Mutating a nanobody against a TfoX/Sxy family protein from Rhodobacterales

The target, a TfoX/Sxy family protein or possibly one domain of it: MFGGLAIYADGNIFALLMGSGNLMLKAKGDLAQALQDEGCTQFTYNTKSKIPTAMPYWTLPDAAMDDHELACGWARGSLRQNS

The starting nanobody, numbered sequentially rather than by an antibody scheme: QVQLVESGGGPVEAGGSLRLSCAASGRTESIKAMAWFRQAPGKEREFLSVLILRYGIASIADSVKGRFTMSRDPAKITVYLQMNGLKPEDTAVYYCAAWTGDGDGNALNADVYADWGQGTQVTVSS

A model of the two together, with the target as the first chain:
Amino acid sequence: MFGGLAIYADGNIFALLMGSGNLMLKAKGDLAQALQDEGCTQFTYNTKSKIPTAMPYWTLPDAAMDDHELACGWARGSLRQNS
Amino acid sequence: QVQLVESGGGPVEAGGSLRLSCAASGRTESIKAMAWFRQAPGKEREFLSVLILRYGIASIADSVKGRFTMSRDPAKITVYLQMNGLKPEDTAVYYCAAWTGDGDGNALNADVYADWGQGTQVTVSS
């Protein structure tokens, strides 16, 4: 189990806020590919003896830390995909 | 080591507006998210909104979507709840809460938040 605060909209989780303050967006398909193309990192979870399990959560691009509108744009993408 | 102080409550007529504020003090650099809840007499605390401080991204509960908006002061750790189109059903004590990274779980659940203000009363007359 990974730690953090699950953020919901319309009854669906769309983001995970980590204890560090980093936000991970739930994304699949085209949105996940777009995040990967921006150099974002997919969250993985490890057990001690198992191959890492990829979770459908991605970091935001670095530019989103200083650009509120950009950050909200990515968040809206996740909300549309998961609603 | 975080103190939260809500303000801006009071009586208001139906259809009116209020803006609540929550000012944080103490070790405010540890705060990662801030939330608004309310509690009407005889009811459980109800989630209203959460704002992620680093990004300014907010989520708002469906029950108040379109009427309530959460925002933050860019210069300090203060969040606001703008409440428009108020109804008698909005009468409640409104609470501010902070998440500092230690609670795991659902942001809708009051139990994940360790730091709370004392609340501010909003009373909407018909």

All structures and binding effects here were computed, not measured, and may be mistaken.

Once I57V/G105L was made, the predicted interaction with the target was severely undermined. The variant had no reliable placement. In the starting design, CDR2 Ile57 had rested against Ala71, Cys72 and Ala75 of a target helix, while CDR3 Gly105 formed backbone hydrogen bonds with target Gly4 and Ala6. Valine may have reached the helix less well, or leucine may have crowded the paired backbones. The start remained the running best.

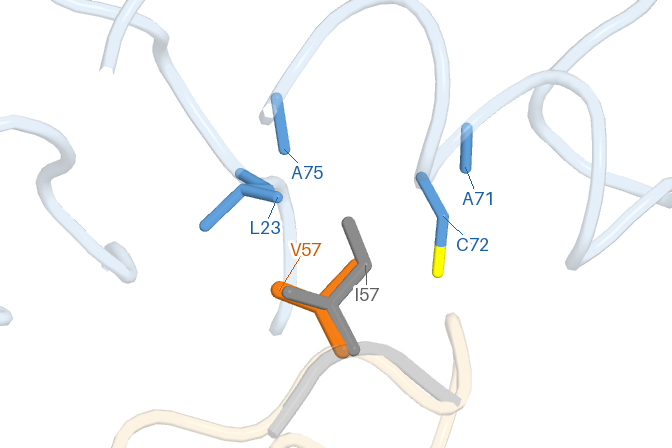
I57V near target Leu23, Ala71, Cys72 and Ala75, with the old side chain gray, the new one orange and target residues blue. Each close-up shows one of several predicted models, with close polar atoms joined by dashes; the text goes by what most predictions agree on, which may be fewer bonds.

Adding Y55V/G105N to the binder was predicted to make binding no different, and the pair was not kept. CDR2 Tyr55 had covered target Leu23, Leu60, Ala64, Met65 and Ala71. Valine reached only Met65 and Ala71, but retained the backbone hydrogen bond to target His68. Asn105 preserved the backbone pairing, so glycine was not strictly required there. Binder Arg54 lost its contacts with target Ser20 and Gly21 and gained a salt bridge to target Asp66, which may have offset the lost packing.

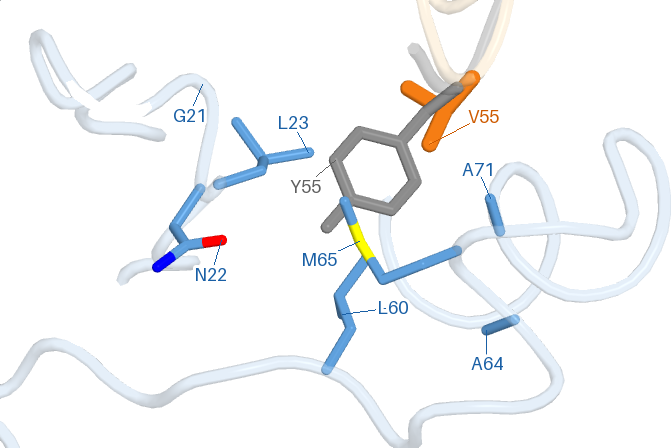
Y55V near target Leu23, Leu60, Ala64, Met65 and Ala71.

Modeling suggested that, upon A33F/D104V, the binder lost much of its affinity for the target. No trustworthy complex emerged, and both mutations were dropped. CDR1 Ala33 had only grazed target Leu5 and Leu17, possibly leaving too little room for a ring. CDR3 Asp104 had lain against target Gly3 and hydrogen-bonded to the Gly4 backbone, a bond that valine's side chain cannot make.

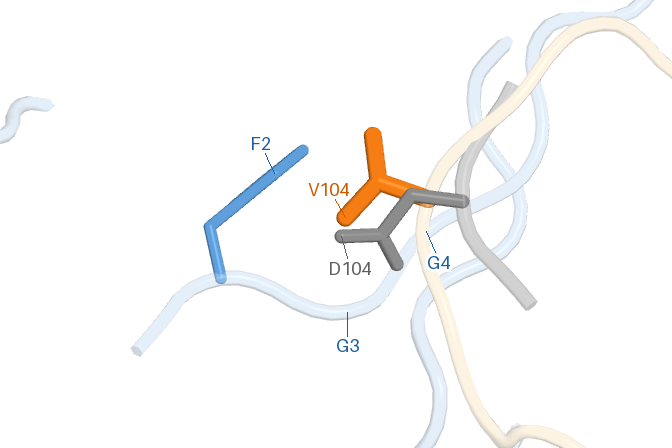
D104V beside target Phe2, Gly3 and Gly4.

With K32H/R54N on the binder, predicted binding went up, and this variant became the running best. In CDR1, His32 kept the lysine's contacts with target Ser20 and Gly21, reached Leu17 and hydrogen-bonded to the Gly19 backbone. A compact ring that both packs and hydrogen-bonds plausibly suited this loop and its hydrophobic neighbor. In CDR2, Asn54 gave up the arginine's hydrogen bonds to target Ser20 and Asn22, instead meeting Met65 and taking over from binder Tyr55 the backbone bond to His68. Binder Ile57 also reached target Phe14. The two mutations' contributions could not be separated.

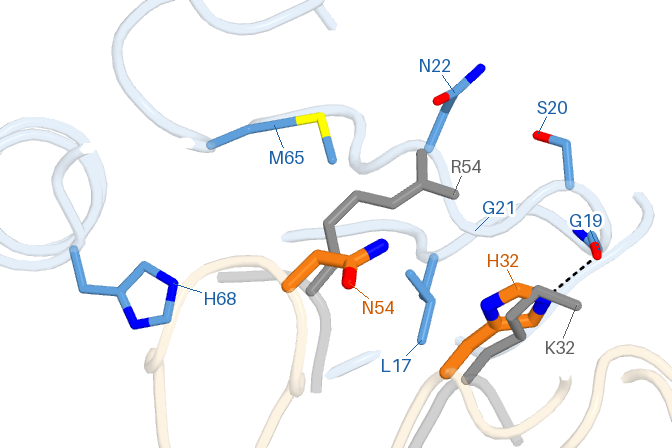
K32H/R54N with target Leu17, Gly19, Ser20, Gly21, Asn22, Met65 and His68.

The H32F/G105D variant was expected to associate far less readily than the running best. It could not be docked with any certainty and was set aside. Phenylalanine kept a ring at binder position 32 but lacked the nitrogens that let histidine bond to target Gly19. Aspartate put a charge where the binder's backbone ran close along the target's, which may also have been costly.

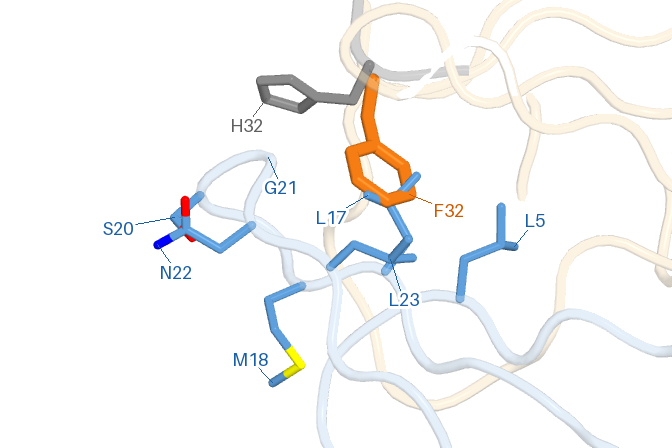
H32F laid onto the earlier design's pose, near target Leu17, Met18, Ser20 and Gly21.

Judged against the running best, the A107S/V112D variant had a firmer predicted hold on the target, and both CDR3 mutations were carried forward. Ser107 retained the alanine's contacts with target Leu5 and Ile7 and its backbone pairing with Ala6, and added hydrogen bonds to the backbone of Ala6 and Tyr8. A small hydroxyl group seemed well suited to the polar edge of this strand. Asp112 lost the valine's contact with target Leu5 and made no lasting replacement. The new bonds made serine the likelier contributor, although it was not tested alone.

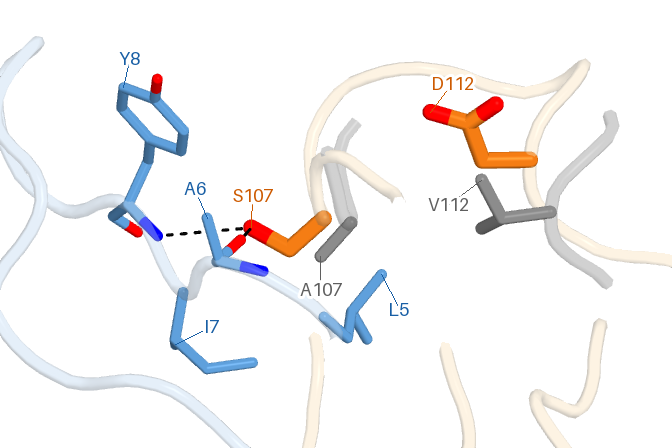
A107S/V112D with target Leu5, Ala6, Ile7 and Tyr8.

Once S59M/G101S/S107T was made, the modeled interaction was weakened, and the running best stood. In CDR2, Met59 traded the serine's hydrogen bond to the target Tyr8 backbone for contacts with Ala9, Phe14 and Leu79. CDR3 Ser101 sat more closely against target Gly19 than glycine had, and Thr107 reproduced the contacts of Ser107. Binder Ile52 and Ile57 lost touch with target Leu23 and Phe14, respectively, suggesting that methionine's new packing came at its neighbors' expense.

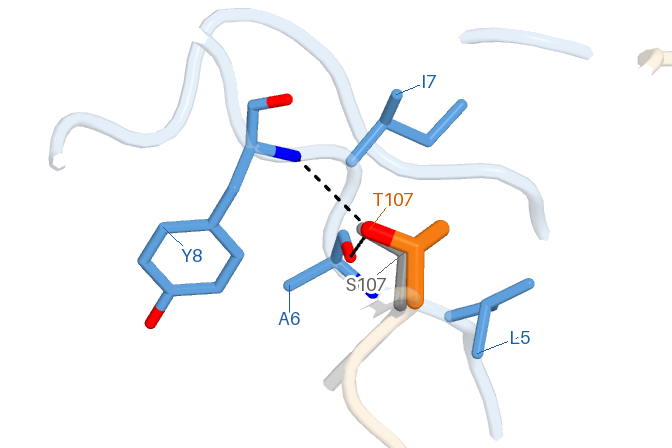
S107T along target Leu5, Ala6, Ile7 and Tyr8.

Adding A58P/G103S/D104E was predicted to make binding tighter, and the triple mutant became the running best. CDR2 Pro58 brushed target Cys72, where alanine had made no steady contact, and CDR3 Ser103 only skimmed target Gly4. Glu104 lay against target Gly3 but lacked the aspartate's contact with Met1 and its hydrogen bonds to the Gly3 and Gly4 backbone. These contacts did not explain the gain. Adding a proline and replacing a glycine may have stiffened the loops in a useful shape.

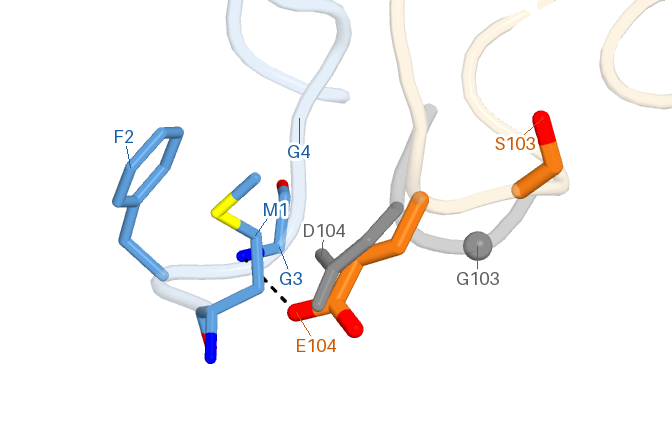
D104E/G103S beside target Met1, Phe2, Gly3 and Gly4.

Modeling suggested that, upon G105Y/S107T, the binder's affinity fell sharply, so neither mutation was kept. Tyr105 still paired with the backbone of target Gly4 and Ala6, but its ring added no contact. Thr107 touched target Leu5 and lost the hydrogen bond to the Tyr8 backbone. Threonine had kept that bond when binder position 105 was glycine, so the tyrosine may have disturbed the loop. The modest contact changes did not fully account for so large a drop.

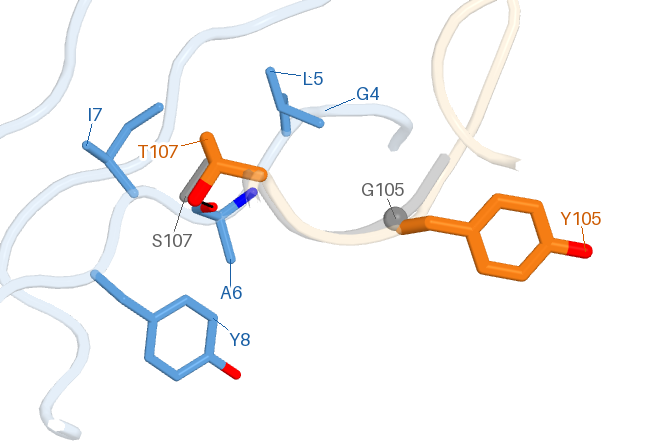
S107T/G105Y along the target strand from Gly4 to Tyr8.

With I57V/S103L/S107D on the binder, predicted binding went far down. The variant found no dependable position and was discarded. Valine shortened the side chain that spanned target Phe14, Ala71, Cys72 and Ala75, and leucine added bulk near target Gly4. Aspartate replaced the Ser107 hydroxyl with a charged group that cannot normally donate a hydrogen bond. This second appearance of I57V in a large loss raised suspicion without isolating it.

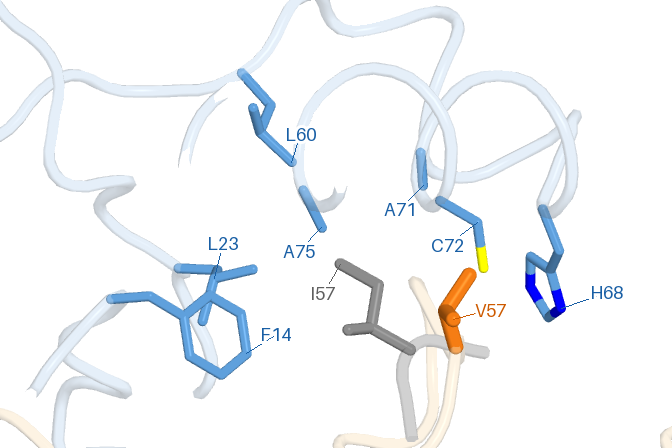
I57V laid onto the earlier design's pose, near target Phe14, Ala71, Cys72 and Ala75.

The N54D/G105F variant was expected to associate much less readily than the running best, which was retained. Its binding geometry was left uncertain. Aspartate introduced a charge where Asn54 had met target Met65 and His68, not far from the acidic Asp66. Phenylalanine, like leucine and tyrosine before it, may have been too bulky for the backbone pairing site at binder position 105.

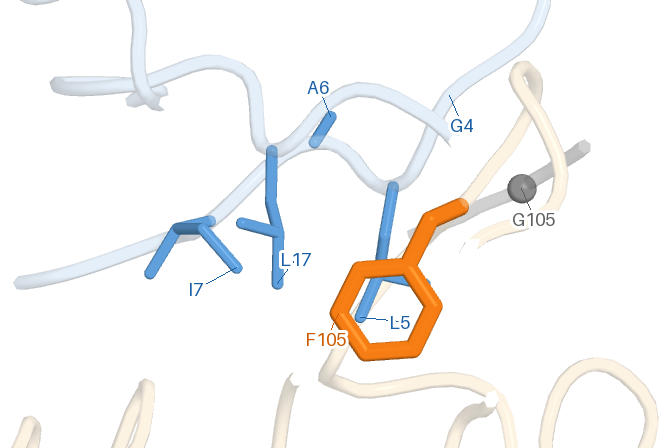
G105F laid onto the earlier design's pose, near target Gly4, Leu5, Ala6, Ile7 and Leu17.

Judged against the running best, the L53R/S107Y variant had a far looser predicted hold. It yielded no credible complex and was not pursued. CDR2 Leu53 had made only glancing contact with target His68, so the contacts said little about arginine there. Ser107 had fitted closely against target Ala6, Ile7 and Tyr8, where a tyrosine ring probably could neither fit nor place its hydroxyl for the same bonds.

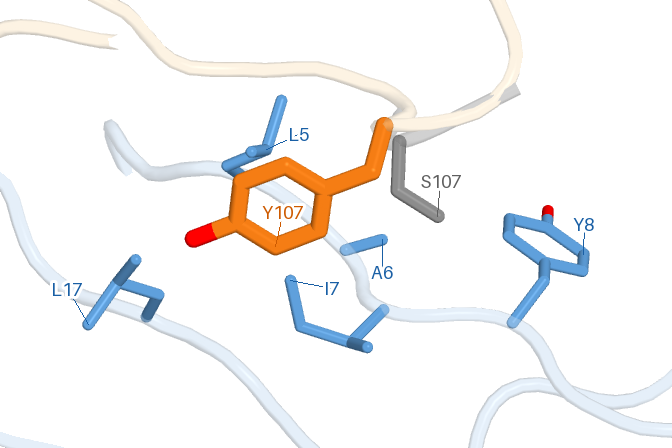
S107Y laid onto the earlier design's pose, near target Leu5, Ala6, Ile7, Tyr8 and Leu17.

Once I52Y/P58L was made, the computed interaction was badly undermined. The binder's placement became unreliable, and the pair was rejected. CDR2 Ile52 had nestled among target Ile7, Leu17 and Leu23, a hydrophobic cluster that may not accommodate a longer ring with a polar tip. Leucine also removed whatever backbone restraint Pro58 had provided near target Cys72.

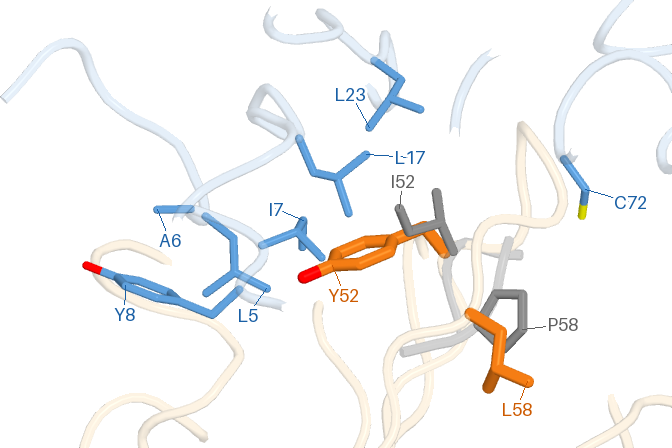
I52Y/P58L laid onto the earlier design's pose, near target Ile7, Leu17, Leu23 and Cys72.

Adding E29S/H32L/W99D was predicted to make binding much weaker. No convincing arrangement was found, and the running best was unchanged. CDR3 Trp99 had spread across target Gly4, Leu5, Leu17, Met18 and Gly19, so aspartate put a small charged group in place of a broad, largely nonpolar surface. That seemed the likeliest cause, though Leu32 also could not make histidine's bond to target Gly19. CDR1 Glu29 had had no consistent contact to lose.

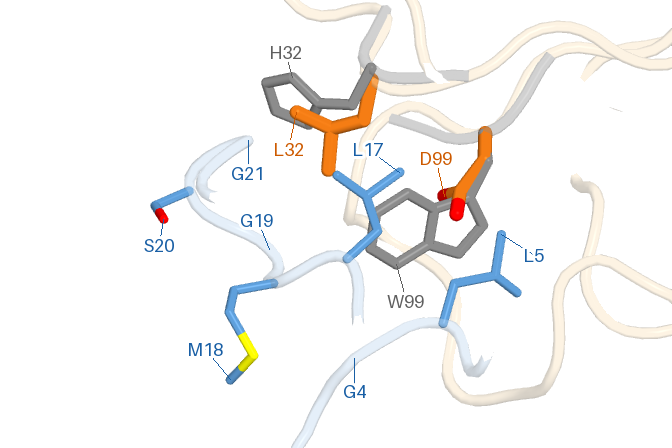
W99D/H32L laid onto the earlier design's pose, with target Gly4, Leu5 and Leu17 through Gly21.

Modeling suggested that, upon S59L/G101R, the binder lost a great deal of affinity. This step gave no well-defined complex and was not carried forward. Leucine, like methionine earlier, removed the hydroxyl with which binder Ser59 bonded to the target Tyr8 backbone. Arginine placed a long, charged side chain where Gly101 had just brushed target Gly19, and may have crowded that loop.

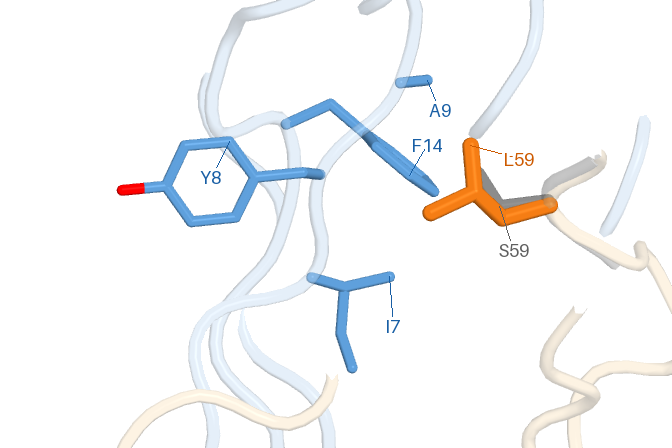
S59L laid onto the earlier design's pose, near target Ile7, Tyr8, Ala9 and Phe14.

With N54F/Y55M on the binder, predicted binding dropped steeply, and both mutations were left behind. Phe54 met target Met65 and Ala71, and the backbone bond to His68 passed to Met55. The methionine touched target Leu23 and Ala75 but lost the tyrosine's other contacts. Binder Ile52 also parted from target Leu17, and Ile57 from Phe14 and Ala71. Since valine had been tolerated at position 55 in an earlier background, this wider shift in CDR2 seemed a better explanation than loss of the tyrosine alone.

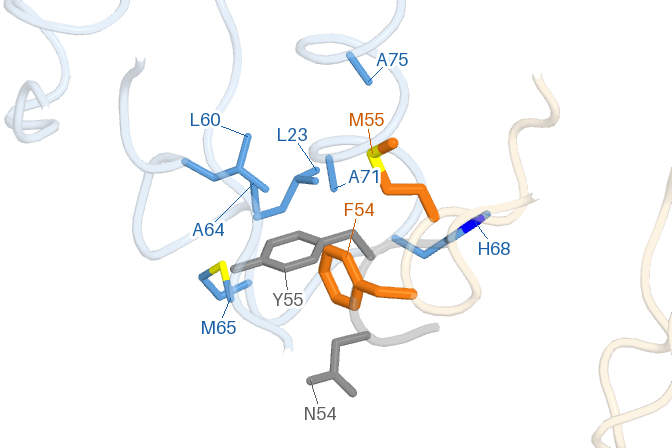
Y55M/N54F with target Leu23, Leu60, Ala64, Met65, His68, Ala71 and Ala75.

The H32S/L53Y/N106D variant was expected to associate far less readily than the running best and was not adopted. Ser32 still touched target Leu17 but lost histidine's contacts with Gly19, Ser20 and Gly21, probably because it was too short. Tyr53 made no stable contact, and binder Ile57 lost target Phe14. CDR3 Asp106 stayed against target Tyr8, as asparagine had, and added a hydrogen bond to it, which apparently did not compensate.

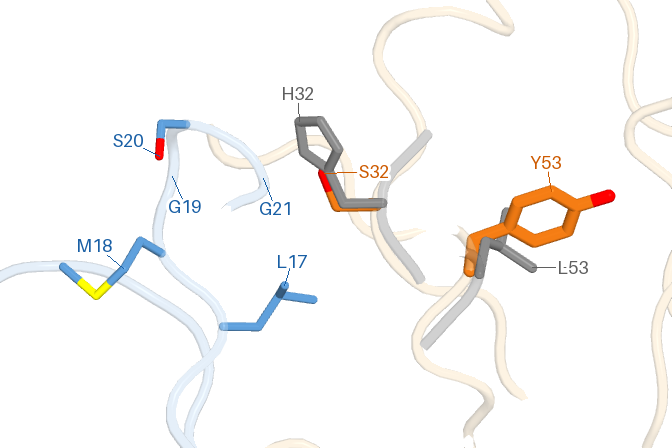
H32S/L53Y near target Leu17, Met18, Gly19, Ser20 and Gly21.

Judged against the running best, the I57L/S59F variant had a looser predicted hold, so it was not kept. Leu57 retained target Ala71, Cys72 and Ala75 but lost Phe14. Phe59 instead lay against target Phe14 and Ile7, forfeiting the serine's bond to the Tyr8 backbone. Binder Asn54 and Tyr55 gained hydrogen bonds to the backbone of target Gly21 and Leu23, respectively. As with methionine, extra packing at position 59 did not appear to repay the lost hydroxyl.

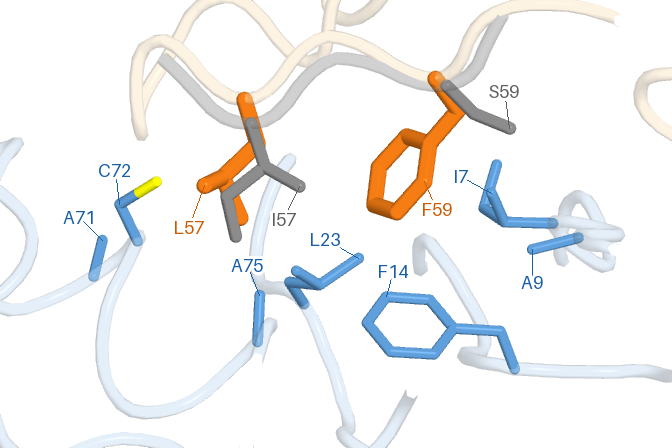
I57L/S59F with target Ile7, Ala9, Phe14, Leu23, Ala71, Cys72 and Ala75.

The best design overall carried K32H/R54N/A58P/G103S/D104E/A107S/V112D. It had a confidently modeled interface and was predicted to bind far better than the start.

Its sequence: QVQLVESGGGPVEAGGSLRLSCAASGRTESIHAMAWFRQAPGKEREFLSVLILNYGIPSIADSVKGRFTMSRDPAKITVYLQMNGLKPEDTAVYYCAAWTGDSEGNSLNADDYADWGQGTQVTVSS

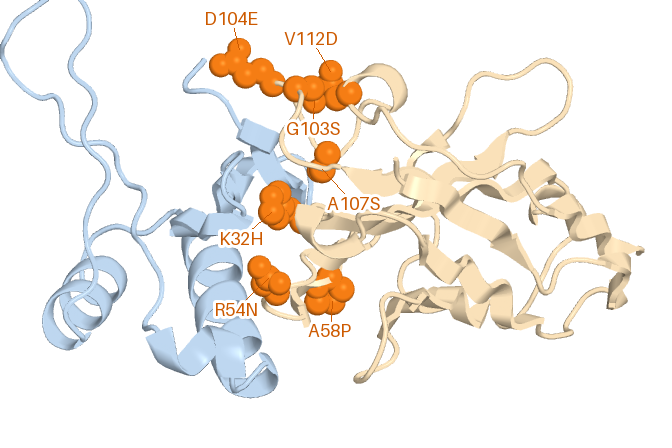
The whole final complex, with the target pale blue, the binder pale orange and side chains that differ from the start as orange spheres.

Taken together, the predictions favored a binder that hydrogen-bonded along the target strand from Gly4 to Tyr8 and covered the hydrophobic surface beside it. Binder Gly105 and Ser107 supplied the backbone pairing, Ser107 and Ser59 offered small hydroxyl groups to the strand, and Asn106 and Leu108 rested against target Tyr8. The hydrophobic surface suited a broad aromatic residue at binder position 99, over target Leu5 and Leu17, and isoleucines at 52 and 57, reaching from target Ile7, Leu23 and Phe14 to the helix at Ala71 to Ala75. Binder His32 brought a polar ring to the target loop at Gly19 to Gly21, while Asn54 and Tyr55 covered the region around target Met65. Framework Lys65 kept a salt bridge with target Asp10, although neither it nor the nearby like-charged binder Asp62 was varied.

The predictions disfavored bulky or acidic residues at binder positions 105 and 107, hydrophobic replacements for Ser59, a charge at 99, and replacing His32, Ile52 or Ile57. Asparagine at 105 and valine at 55 were tolerated together, and threonine at 107 appeared only in variants predicted to be weaker. Because every step changed several residues, these preferences remain inferences from combinations, and the favored set is best preserved together while single mutations are tested.